# An antibody Fv against a helical site on Mediator subunit 21

The target was Mediator of RNA polymerase II transcription subunit 21 from Hypocreomycetidae, possibly one domain of the protein.

Target sequence: MSFEGLQERLTALQETTSQLQELIDRLHNLTFQPGSVPLGGPDDDNVGTELSAEISQILREEEDELELLQEEVEDIRSGRPGSETEHTKTRLKDGLERLQQELKSLQGFAQLAAQL

Starting Fv: VH: QVQLVQSGSEVKKPGASVKVSCKASGYTFGLRGTSWVRQAPGQGLEWMGWINPQTGKTKYGNNLQGRVTVTTDTSTATAYMEVRSLTSDDTAVYYCARGGIFFPGGTTLVWGQGTLVTVSS VL: DVVMTQSPLSLPVTLGQPASISCRSSQSLALKKRHTYLNWFQQRPGQSPRRLIYKGSERASGVPDRFSGSGSGTTFTLKISRVEAEDVGIYYCMQGFTTPPTFGQGTKVEIK

The predicted pose of the binder on its target:
């Protein structure tokens, strides 16, 4: 896959991660607002339970995609030191590593919010 | 609950176009891709296309010769598929399915009920 | 495109007996670390397909444990340990990682 294609996938991951933060914030607000709707009630509003499940599923898909991108970037042959190819490969690796740390943090946030 | 509800059946003449809608509910539409798959009578499944509503990125089947366009309307949580220059070979049931976020074959596929499109002279 | 080849295409079975469906891919679906993007779908008469198996061997939610998937690389198998009347229908394998995703031809399971 071309560097341009890999960058597009990284950008899509970053945008999805930003939207996921908004979903986690919404889940958090459902559990801490006075008079909020109870989570998981039978036959009634399951908004919190469904939102938590959706967040977990998105996190799982993001982790899978991140792992694939890391594998594809590692498979790119290194260019000469200082070349545009080597610079681009290093930039992609750094971006993926930062995103991996961000997803780990969001997983923790999502688990905490779901338990409250 | 995740649900995909498609528009009703259609009868078309050769050379016409058809546009099928797929209304989604029970998930965050903007964070999921939508795939389209068709099934000719008595035949197997053929993947047609996919769209990521967040980025607008699309992918299409190689044998569709540029006749298919997939789109979304995030404000109504609806995906659309249009097939142009119809022939009798396009007679099929057309399905939408919730696809993966980042590529067409992602992990979770929930299917719509199908839309029969009949092309006859 | 990755070609998915199913056998048999028609499978008459006796109630309560096991059934086995094979799917072969024209290229390996194994990834370096852990993923096999192979799915099995069931389509009952007059219904939309539903997913039975994903990632080669993981049962989807609500799928009875008499269904199992196995295999790796290019060869995959769906097994039904004890066929029930409700299992009648057409079964499809699909590879879902490359573009386009591609399906096998389908295997029609009937009670004989």
């Amino acid at each position: 896959m071309s560097f341009e294609g890999l960058q597009e996938r990284l950008t899509a991951l970053q945008e999805t991660t930003s939207q996921l933060q908004e979903l986690i914030d919404r889940l958090h607000n459902l559990t801490f607002q006075p008079g909020s709707v109870p989570l998981g009630g039978p036959d009634d509003d399951n908004v919190g339970t469904e939102l938590s499940a959706e967040i977990s599923q998105i996190l799982r898909e993001e982790e899978d995609e991140l792992e694939l991108l890391q594998e594809e970037v590692e498979d790119i042959r290194s260019g000469r030191p200082g070349s545009e190819t080597e610079h681009t490969k290093t930039r992609l690796k750094d971006g993926l590593e930062r995103l991996q740390q961000e997803l780990k943090s969001l997983q923790g946030f999502a688990q905490l919010a779901a338990q409250l | 609950q995740v649900q995909l509800v498609q528009s009703g059946s259609e009868v078309k003449k050769p050379g016409a176009s058809v546009k099928v809608s797929c209304k989604a509910s029970g998930y965050t539409f903007g964070l999921r891709g939508t795939s389209w798959v068709r099934q000719a009578p008595g035949q197997g499944l053929e993947w047609m296309g996919w769209i990521n509503p967040q980025t607008g990125k699309t992918k299409y089947g190689n044998n569709l010769q540029g006749r298919v366009t997939v789109t979304t309307d995030t404000s109504t949580a609806t995906a659309y598929m249009e097939v142009r220059s119809l022939t009798s070979d396009d007679t099929a049931v057309y399905y939408c399915a919730r696809g993966g976020i980042f590529f067409p074959g992602g992990t979770t596929l929930v299917w719509g009920q199908g839309t029969l499109v009949t092309v006859s002279s | 495109d990755v070609v998915m080849t199913q056998s048999p295409l028609s499978l008459p079975v006796t109630l309560g007996q096991p059934a086995s469906i094979s799917c072969r891919s024209s290229q390996s679906l194994a990834l370096k670390k852990r993923h096999t993007y192979l799915n099995w779908f069931q389509q009952r008469p007059g219904q939309s397909p539903r997913r039975l198996i994903y990632k080669g061997s993981e049962r989807a939610s609500g799928v009875p444990d008499r269904f199992s998937g196995s295999g790796s690389g290019t060869t995959f198998t769906l097994k039904i340990s004890r066929v029930e009347a409700e299992d009648v229908g057409i079964y499809y394998c699909m590879q879902g990682f490359t573009t386009p995703p591609t399906f096998g031809q389908g295997t029609k399971v009937e009670i004989k």

The site spanned two helical stretches of the target. One presented Ala12, Leu13, Glu15, Thr16, Gln19 and Leu23. The other, from Glu50 to Asp75, was strongly acidic, with Ile58 and Leu68 as hydrophobic interruptions. The heavy chain reached both stretches, while the light chain met the far end of the second.

Numbering is sequential along each chain. All structures and binding effects described here were computed, and none was observed experimentally. Each design was made from, and compared with, the best so far, called the incumbent.

## The centre of the site

Design 1 changed heavy-chain Arg32 to Trp and Thr34 to Ile, and computed binding went up. The arginine had formed a hydrogen bond with target Gln57 and a salt bridge with Glu61. Tryptophan instead lay against target Glu54, Gln57 and Ile58 and hydrogen-bonded to Glu54. Its broad ring may have repaid the lost charge pair, although heavy-chain residue 34, without a lasting target contact in either form, could have contributed indirectly. Both mutations were carried forward.

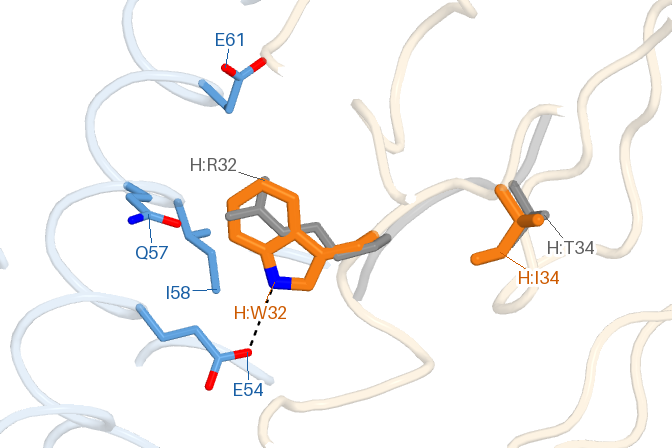
Heavy-chain Arg32 to Trp and Thr34 to Ile, with old side chains gray, new ones orange, and target Glu54, Gln57, Ile58 and Glu61 blue. Here and below, any dashes link polar atoms that lie close in one sampled model; only those that persist from model to model count as bonds in the text.

With heavy-chain Gly100 to Ser and Pro104 to Ile, design 2 raised computed binding again. Glycine had only grazed target Glu61, whereas serine, whose hydroxyl suits a carboxylate, hydrogen-bonded to it. Isoleucine brushed target Glu65 and Leu68, where proline had made no regular contact. Either mutation could have helped, and this design became the incumbent.

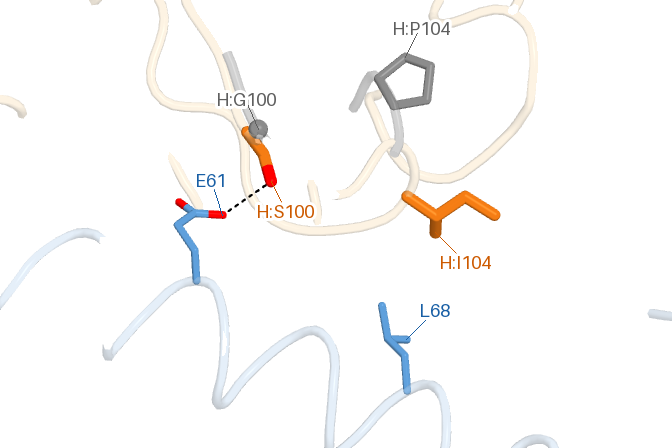
Heavy-chain Gly100 to Ser and Pro104 to Ile near target Glu61 and Leu68, with the old binder superposed on the new pose.

Design 3 paired heavy-chain Trp32 to Tyr with Gln54 to Arg, and computed binding went down. Tyrosine covered the same residues as tryptophan but lacked the hydrogen bond to target Glu54. Arginine added a salt bridge to target Glu15, a hydrogen bond to Thr16 and contact with Gln19. These gains apparently did not offset the losses, which included the heavy-chain Ser100 hydrogen bond and a salt bridge from light-chain Arg34 to target Glu67.

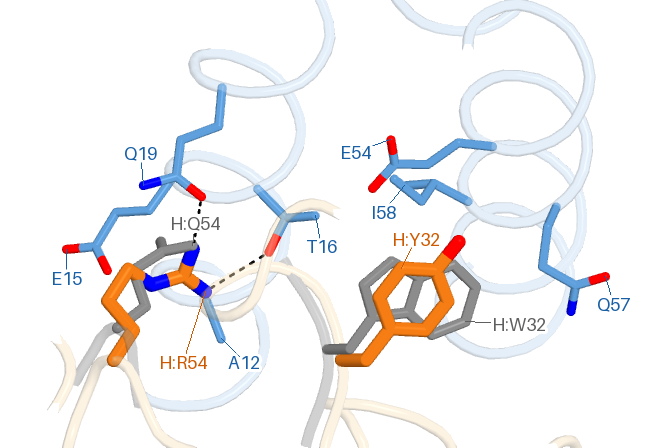
Heavy-chain Trp32 to Tyr and Gln54 to Arg, with target Glu15, Thr16, Gln19, Glu54, Gln57 and Ile58.

## CDR-H3 and the light-chain edge

Heavy-chain Ile104 to Val and light-chain Tyr37 to Leu, in design 4, left computed binding about level. Valine remained in loose contact with target Glu65 and Leu68, and leucine took over the tyrosine's contact with Leu68. Smaller hydrophobic side chains seemed adequate here, but the incumbent was retained.

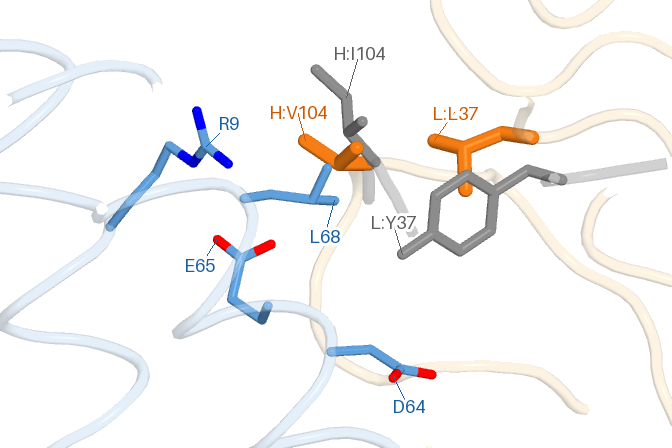
Heavy-chain Ile104 to Val and light-chain Tyr37 to Leu, with target Arg9, Asp64, Glu65 and Leu68.

Design 5 combined heavy-chain Leu31 to Ile, heavy-chain Phe102 to Leu and light-chain Leu31 to Glu. Computed binding fell sharply, and no reliable pose emerged. In the incumbent, heavy-chain Leu31 and Phe102 each bridged the two target helices, and light-chain Leu31 rested on target Leu68. Reshaping both bridges while adding negative charge near an acidic surface offered several possible causes.

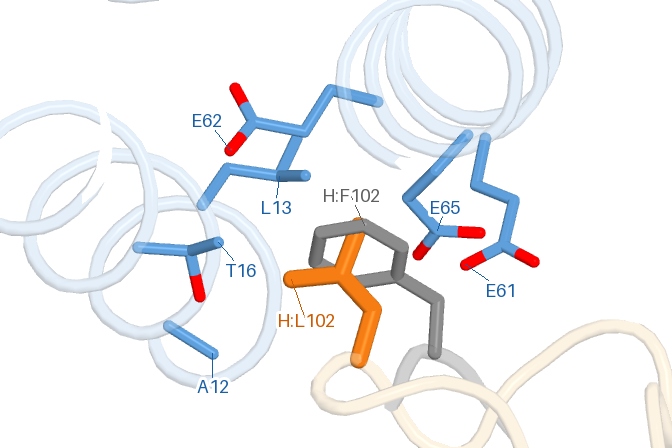
Heavy-chain Phe102 to Leu, with target Ala12, Leu13, Thr16, Glu61, Glu62 and Glu65.

Design 6 carried heavy-chain Thr107 to Ser, light-chain Leu31 to Arg and light-chain Lys32 to Gly, with little change in computed binding. Arginine kept the contact with target Leu68, and serine gave up only a marginal one with target Glu61. Glycine removed the salt bridge to target Asp75, suggesting that this peripheral pair was dispensable or that the added arginine compensated. The mutations were not kept.

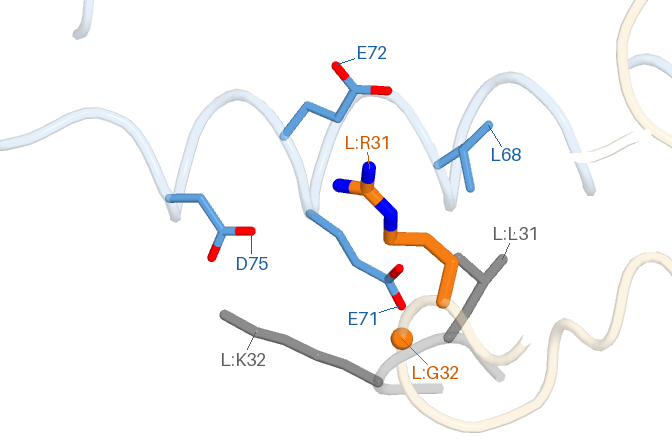
Light-chain Leu31 to Arg and Lys32 to Gly, with target Leu68, Glu71, Glu72 and Asp75.

## The heavy-chain loops and their flanks

In design 7, heavy-chain Tyr27 to Lys and Arg98 to Ser sent computed binding far down, and the complex could not be placed with confidence. The original residues had only skimmed target Glu54 and Gln57, respectively, so direct contacts did not explain the result. Both positions often support antibody loop conformations, which may have been disturbed.

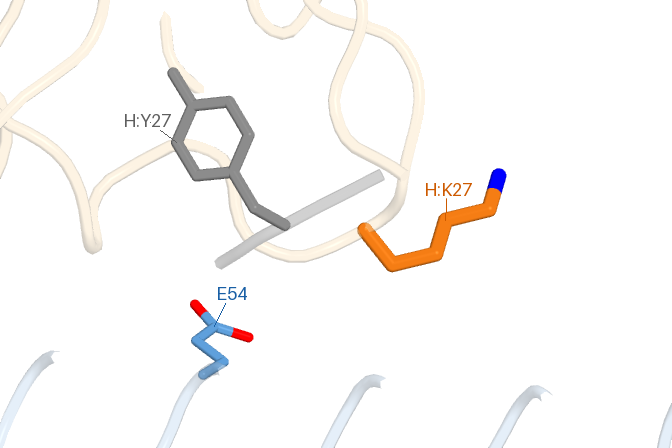
Heavy-chain Tyr27 to Lys near target Glu54, with the variant superposed on the earlier design's pose.

Design 8 repeated heavy-chain Tyr27 to Lys, now with heavy-chain Thr108 to Met, and computed binding again dropped steeply. The pose shifted, leaving lysine near target Val47, Leu51 and Glu54 without a salt bridge, while methionine made no lasting contact. Heavy-chain Trp32 lost its hold on target Glu54. The shared lysine was the likeliest cause, though it was never tested alone.

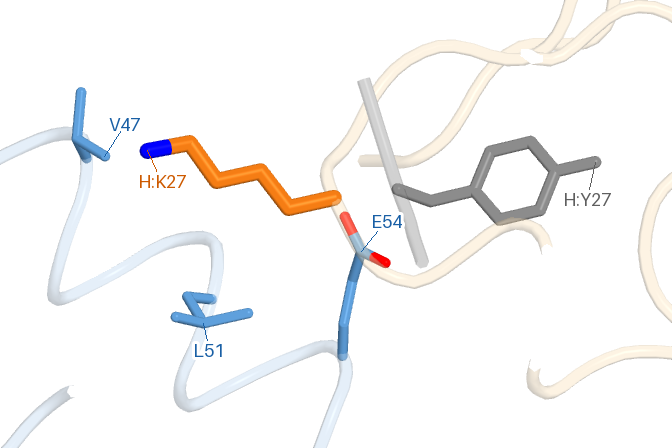
Heavy-chain Tyr27 to Lys, with target Val47, Leu51 and Glu54.

Heavy-chain Leu31 to Gly, heavy-chain Gly105 to Tyr and light-chain Arg34 to His made up design 9, for which computed binding went down heavily and no dependable pose was found. Glycine could not replace the leucine that had covered target Thr16, Gln19, Leu23 and Ile58. Mostly neutral histidine was a poor substitute for an arginine paired with target Glu67, and tyrosine may have crowded CDR-H3. Their separate effects remained unknown.

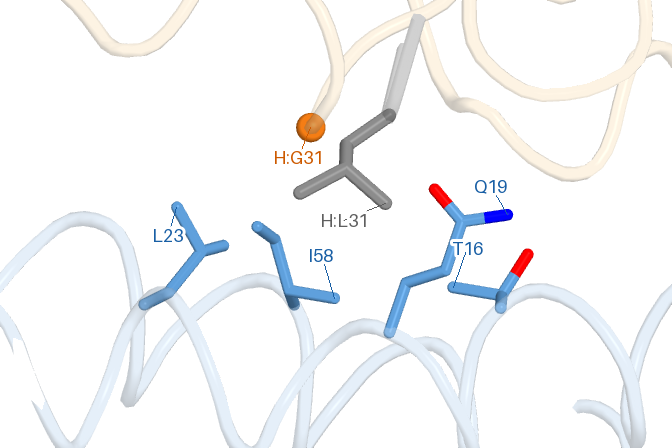
Heavy-chain Leu31 to Gly, with target Thr16, Gln19, Leu23 and Ile58.

Design 10, with heavy-chain Thr108 to Leu and Leu109 to Asp, lowered computed binding. Neither original residue had engaged the target consistently. Aspartate gained a hydrogen bond to target Gln57, and heavy-chain Thr107 gained one to target Glu61, so the contacts gave little reason for the decline. Extra negative charge facing an acidic helix may have outweighed them.

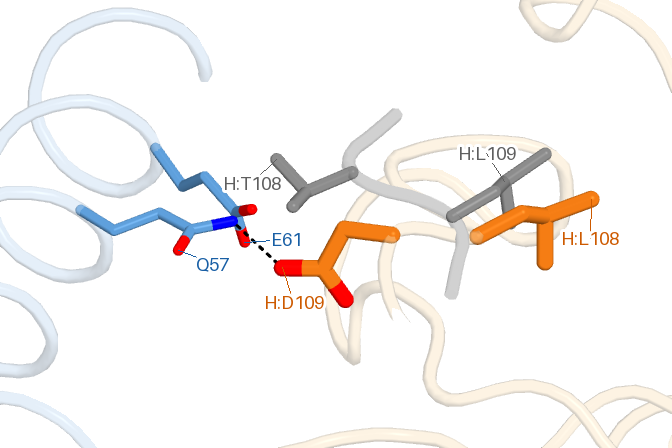
Heavy-chain Thr108 to Leu and Leu109 to Asp, with target Gln57 and Glu61.

## The aromatic contacts

Design 11 changed heavy-chain Tyr27 to Phe and Phe102 to Leu, and computed binding went down by a wide margin. Phenylalanine kept the tyrosine's faint contact with target Glu54. Leucine still reached target Ala12, Leu13, Glu62 and Glu65, but lost Thr16 and Glu61. It probably filled the space between the helices less completely than a ring, although the missing tyrosine hydroxyl could also have mattered.

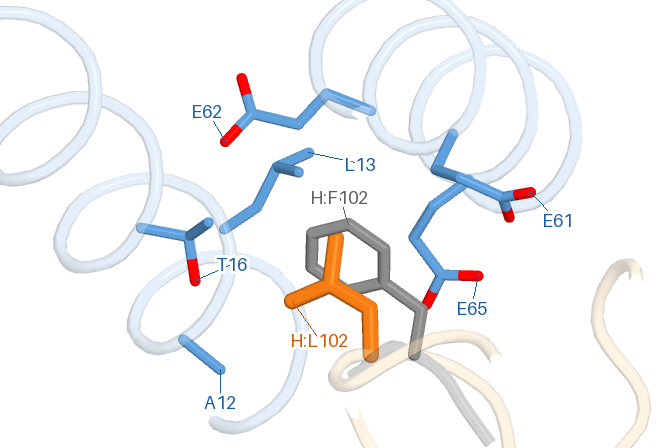
Heavy-chain Phe102 to Leu, with target Ala12, Leu13, Thr16, Glu61, Glu62 and Glu65.

When design 12 introduced heavy-chain Trp32 to Val and light-chain Leu31 to Met, computed binding declined. Valine kept none of the tryptophan's contacts with target Glu54, Gln57 and Ile58, presumably because it was too short, and the heavy-chain Ser100 hydrogen bond disappeared. Methionine's added reach to target Glu71 and a new salt bridge from heavy-chain Arg98 to target Glu61 apparently fell short of compensating.

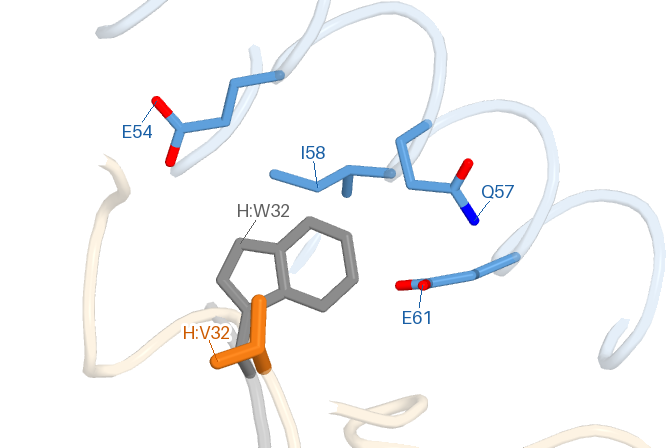
Heavy-chain Trp32 to Val, with target Glu54, Gln57, Ile58 and Glu61.

Design 13 joined heavy-chain Lys57 to His, heavy-chain Phe102 to Ile and light-chain Lys55 to Arg. Computed binding went far down, with no trustworthy pose. The heavy-chain and light-chain lysines had formed salt bridges with target Glu8 and Asp64, respectively, and only arginine reliably preserved the charge. Loss of the phenylalanine ring again accompanied a large fall, but the other mutations could have shared in it.

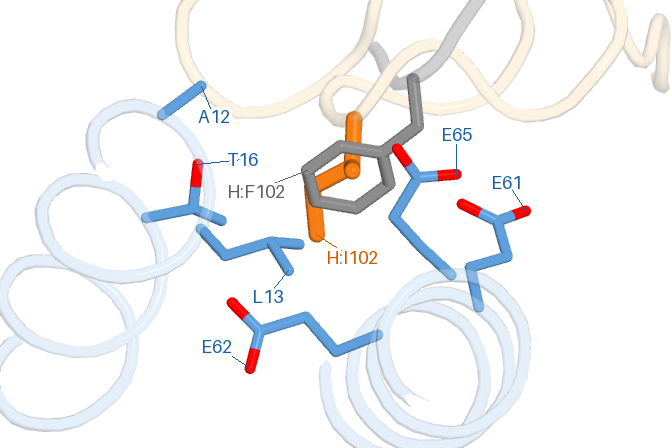
Heavy-chain Phe102 to Ile, with target Ala12, Leu13, Thr16, Glu61, Glu62 and Glu65.

For design 14, heavy-chain Trp32 to Asp, heavy-chain Asn52 to Ile and light-chain His35 to Tyr brought a steep fall in computed binding and left the pose unresolved. Aspartate replaced a large ring with a small anion that target Glu54 and Glu61 would be expected to repel. The histidine's hydrogen bond to target Glu67 was also at stake, whereas the asparagine had made no regular target contact.

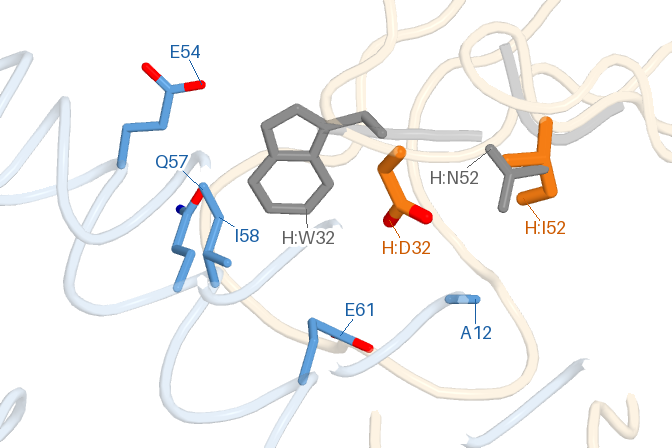
Heavy-chain Trp32 to Asp and Asn52 to Ile, superposed on the earlier design's pose beside target Ala12, Glu54, Gln57, Ile58 and Glu61.

## The surface around target Thr16 and Gln19

Design 15 made heavy-chain Leu31 to Phe, Ser100 to Gly and Thr107 to Ile, and computed binding stayed essentially unchanged. Phenylalanine preserved the leucine's contacts and extended them to target Leu20. Glycine gave up the hydrogen bond to target Glu61, and isoleucine made no lasting contact. Better packing may have balanced the lost bond, and the incumbent stood.

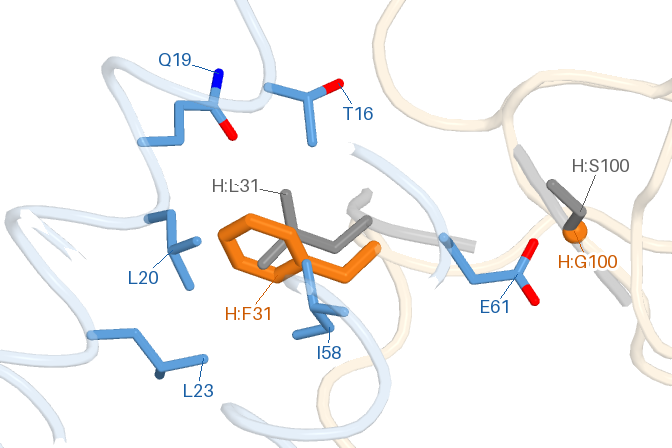
Heavy-chain Leu31 to Phe and Ser100 to Gly, with target Thr16, Gln19, Leu20, Leu23, Ile58 and Glu61.

Design 16 brought together heavy-chain Gln54 to Leu, light-chain Leu31 to Arg and light-chain Phe97 to Val, and computed binding went up. Glutamine had rested on target Glu15 alone, whereas leucine also covered Thr16 and Gln19, probably against their nonpolar carbons. Arginine held target Leu68 more loosely but added positive charge near the acidic helix. Light-chain residue 97 had no persistent target contact in either form. The gain could not be assigned to one mutation, and all three entered the incumbent.

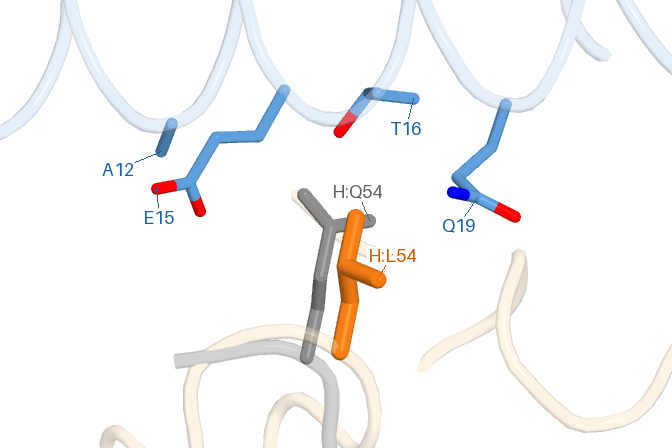
Heavy-chain Gln54 to Leu, with target Ala12, Glu15, Thr16 and Gln19.

Heavy-chain Trp32 to Tyr, heavy-chain Leu54 to Phe and light-chain Arg34 to Lys, in design 17, drove computed binding far down. As in design 3, tyrosine lacked the hydrogen bond to target Glu54, and heavy-chain Ser100 lost its bond to target Glu61. Phenylalanine missed target Thr16, and lysine did not keep the arginine's salt bridge, which in this incumbent was with target Glu71. These losses plausibly added up.

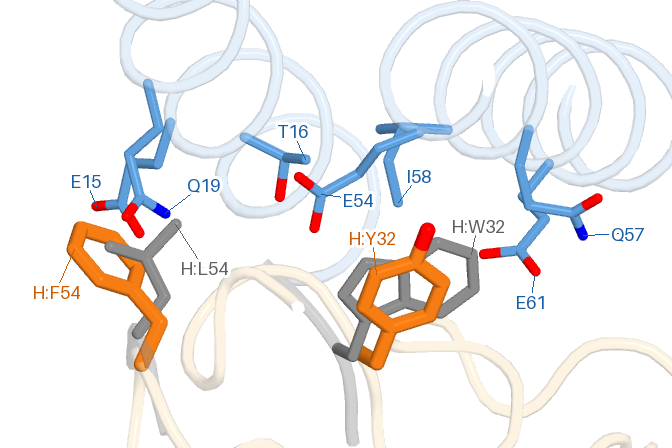
Heavy-chain Trp32 to Tyr and Leu54 to Phe, with target Glu15, Thr16, Gln19, Glu54, Gln57, Ile58 and Glu61.

## The whole interface

Design 16 was the best overall, with a confidently modelled interface and computed binding far above the start. It retained the mutations of designs 1 and 2 alongside its own.

Final Fv: VH: QVQLVQSGSEVKKPGASVKVSCKASGYTFGLWGISWVRQAPGQGLEWMGWINPLTGKTKYGNNLQGRVTVTTDTSTATAYMEVRSLTSDDTAVYYCARGSIFFIGGTTLVWGQGTLVTVSS VL: DVVMTQSPLSLPVTLGQPASISCRSSQSLARKKRHTYLNWFQQRPGQSPRRLIYKGSERASGVPDRFSGSGSGTTFTLKISRVEAEDVGIYYCMQGVTTPPTFGQGTKVEIK

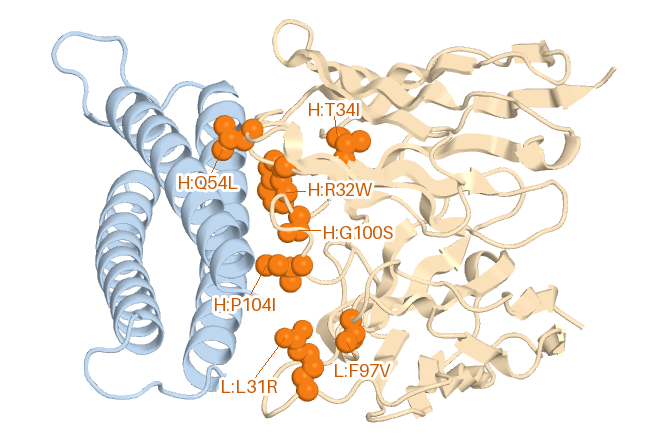
The final complex, with the target pale blue, the binder pale orange and side chains that differ from the start as orange spheres.

Although mutations were never tested singly, the predictions favored large hydrophobic side chains at the centre of this acidic site. Heavy-chain Phe102 spanned the helices, and heavy-chain Trp32 combined packing with a hydrogen bond to target Glu54. Heavy-chain position 31 appeared to accept Leu or Phe against target Gln19 and Ile58. The preferred heavy chain also had Leu54 over target Glu15, Thr16 and Gln19, Ser100 bonded to target Glu61, and Ile104, or similarly Val, near target Leu68.

At the edge, the predictions favored basic residues, with light-chain Lys55, Arg34 and Lys32 pairing with target Asp64, Glu71 and Asp75, respectively, though the last pair appeared expendable. They disfavored designs that shrank heavy-chain Trp32 or Phe102, replaced heavy-chain Tyr27, or added acidic residues facing the acidic helix.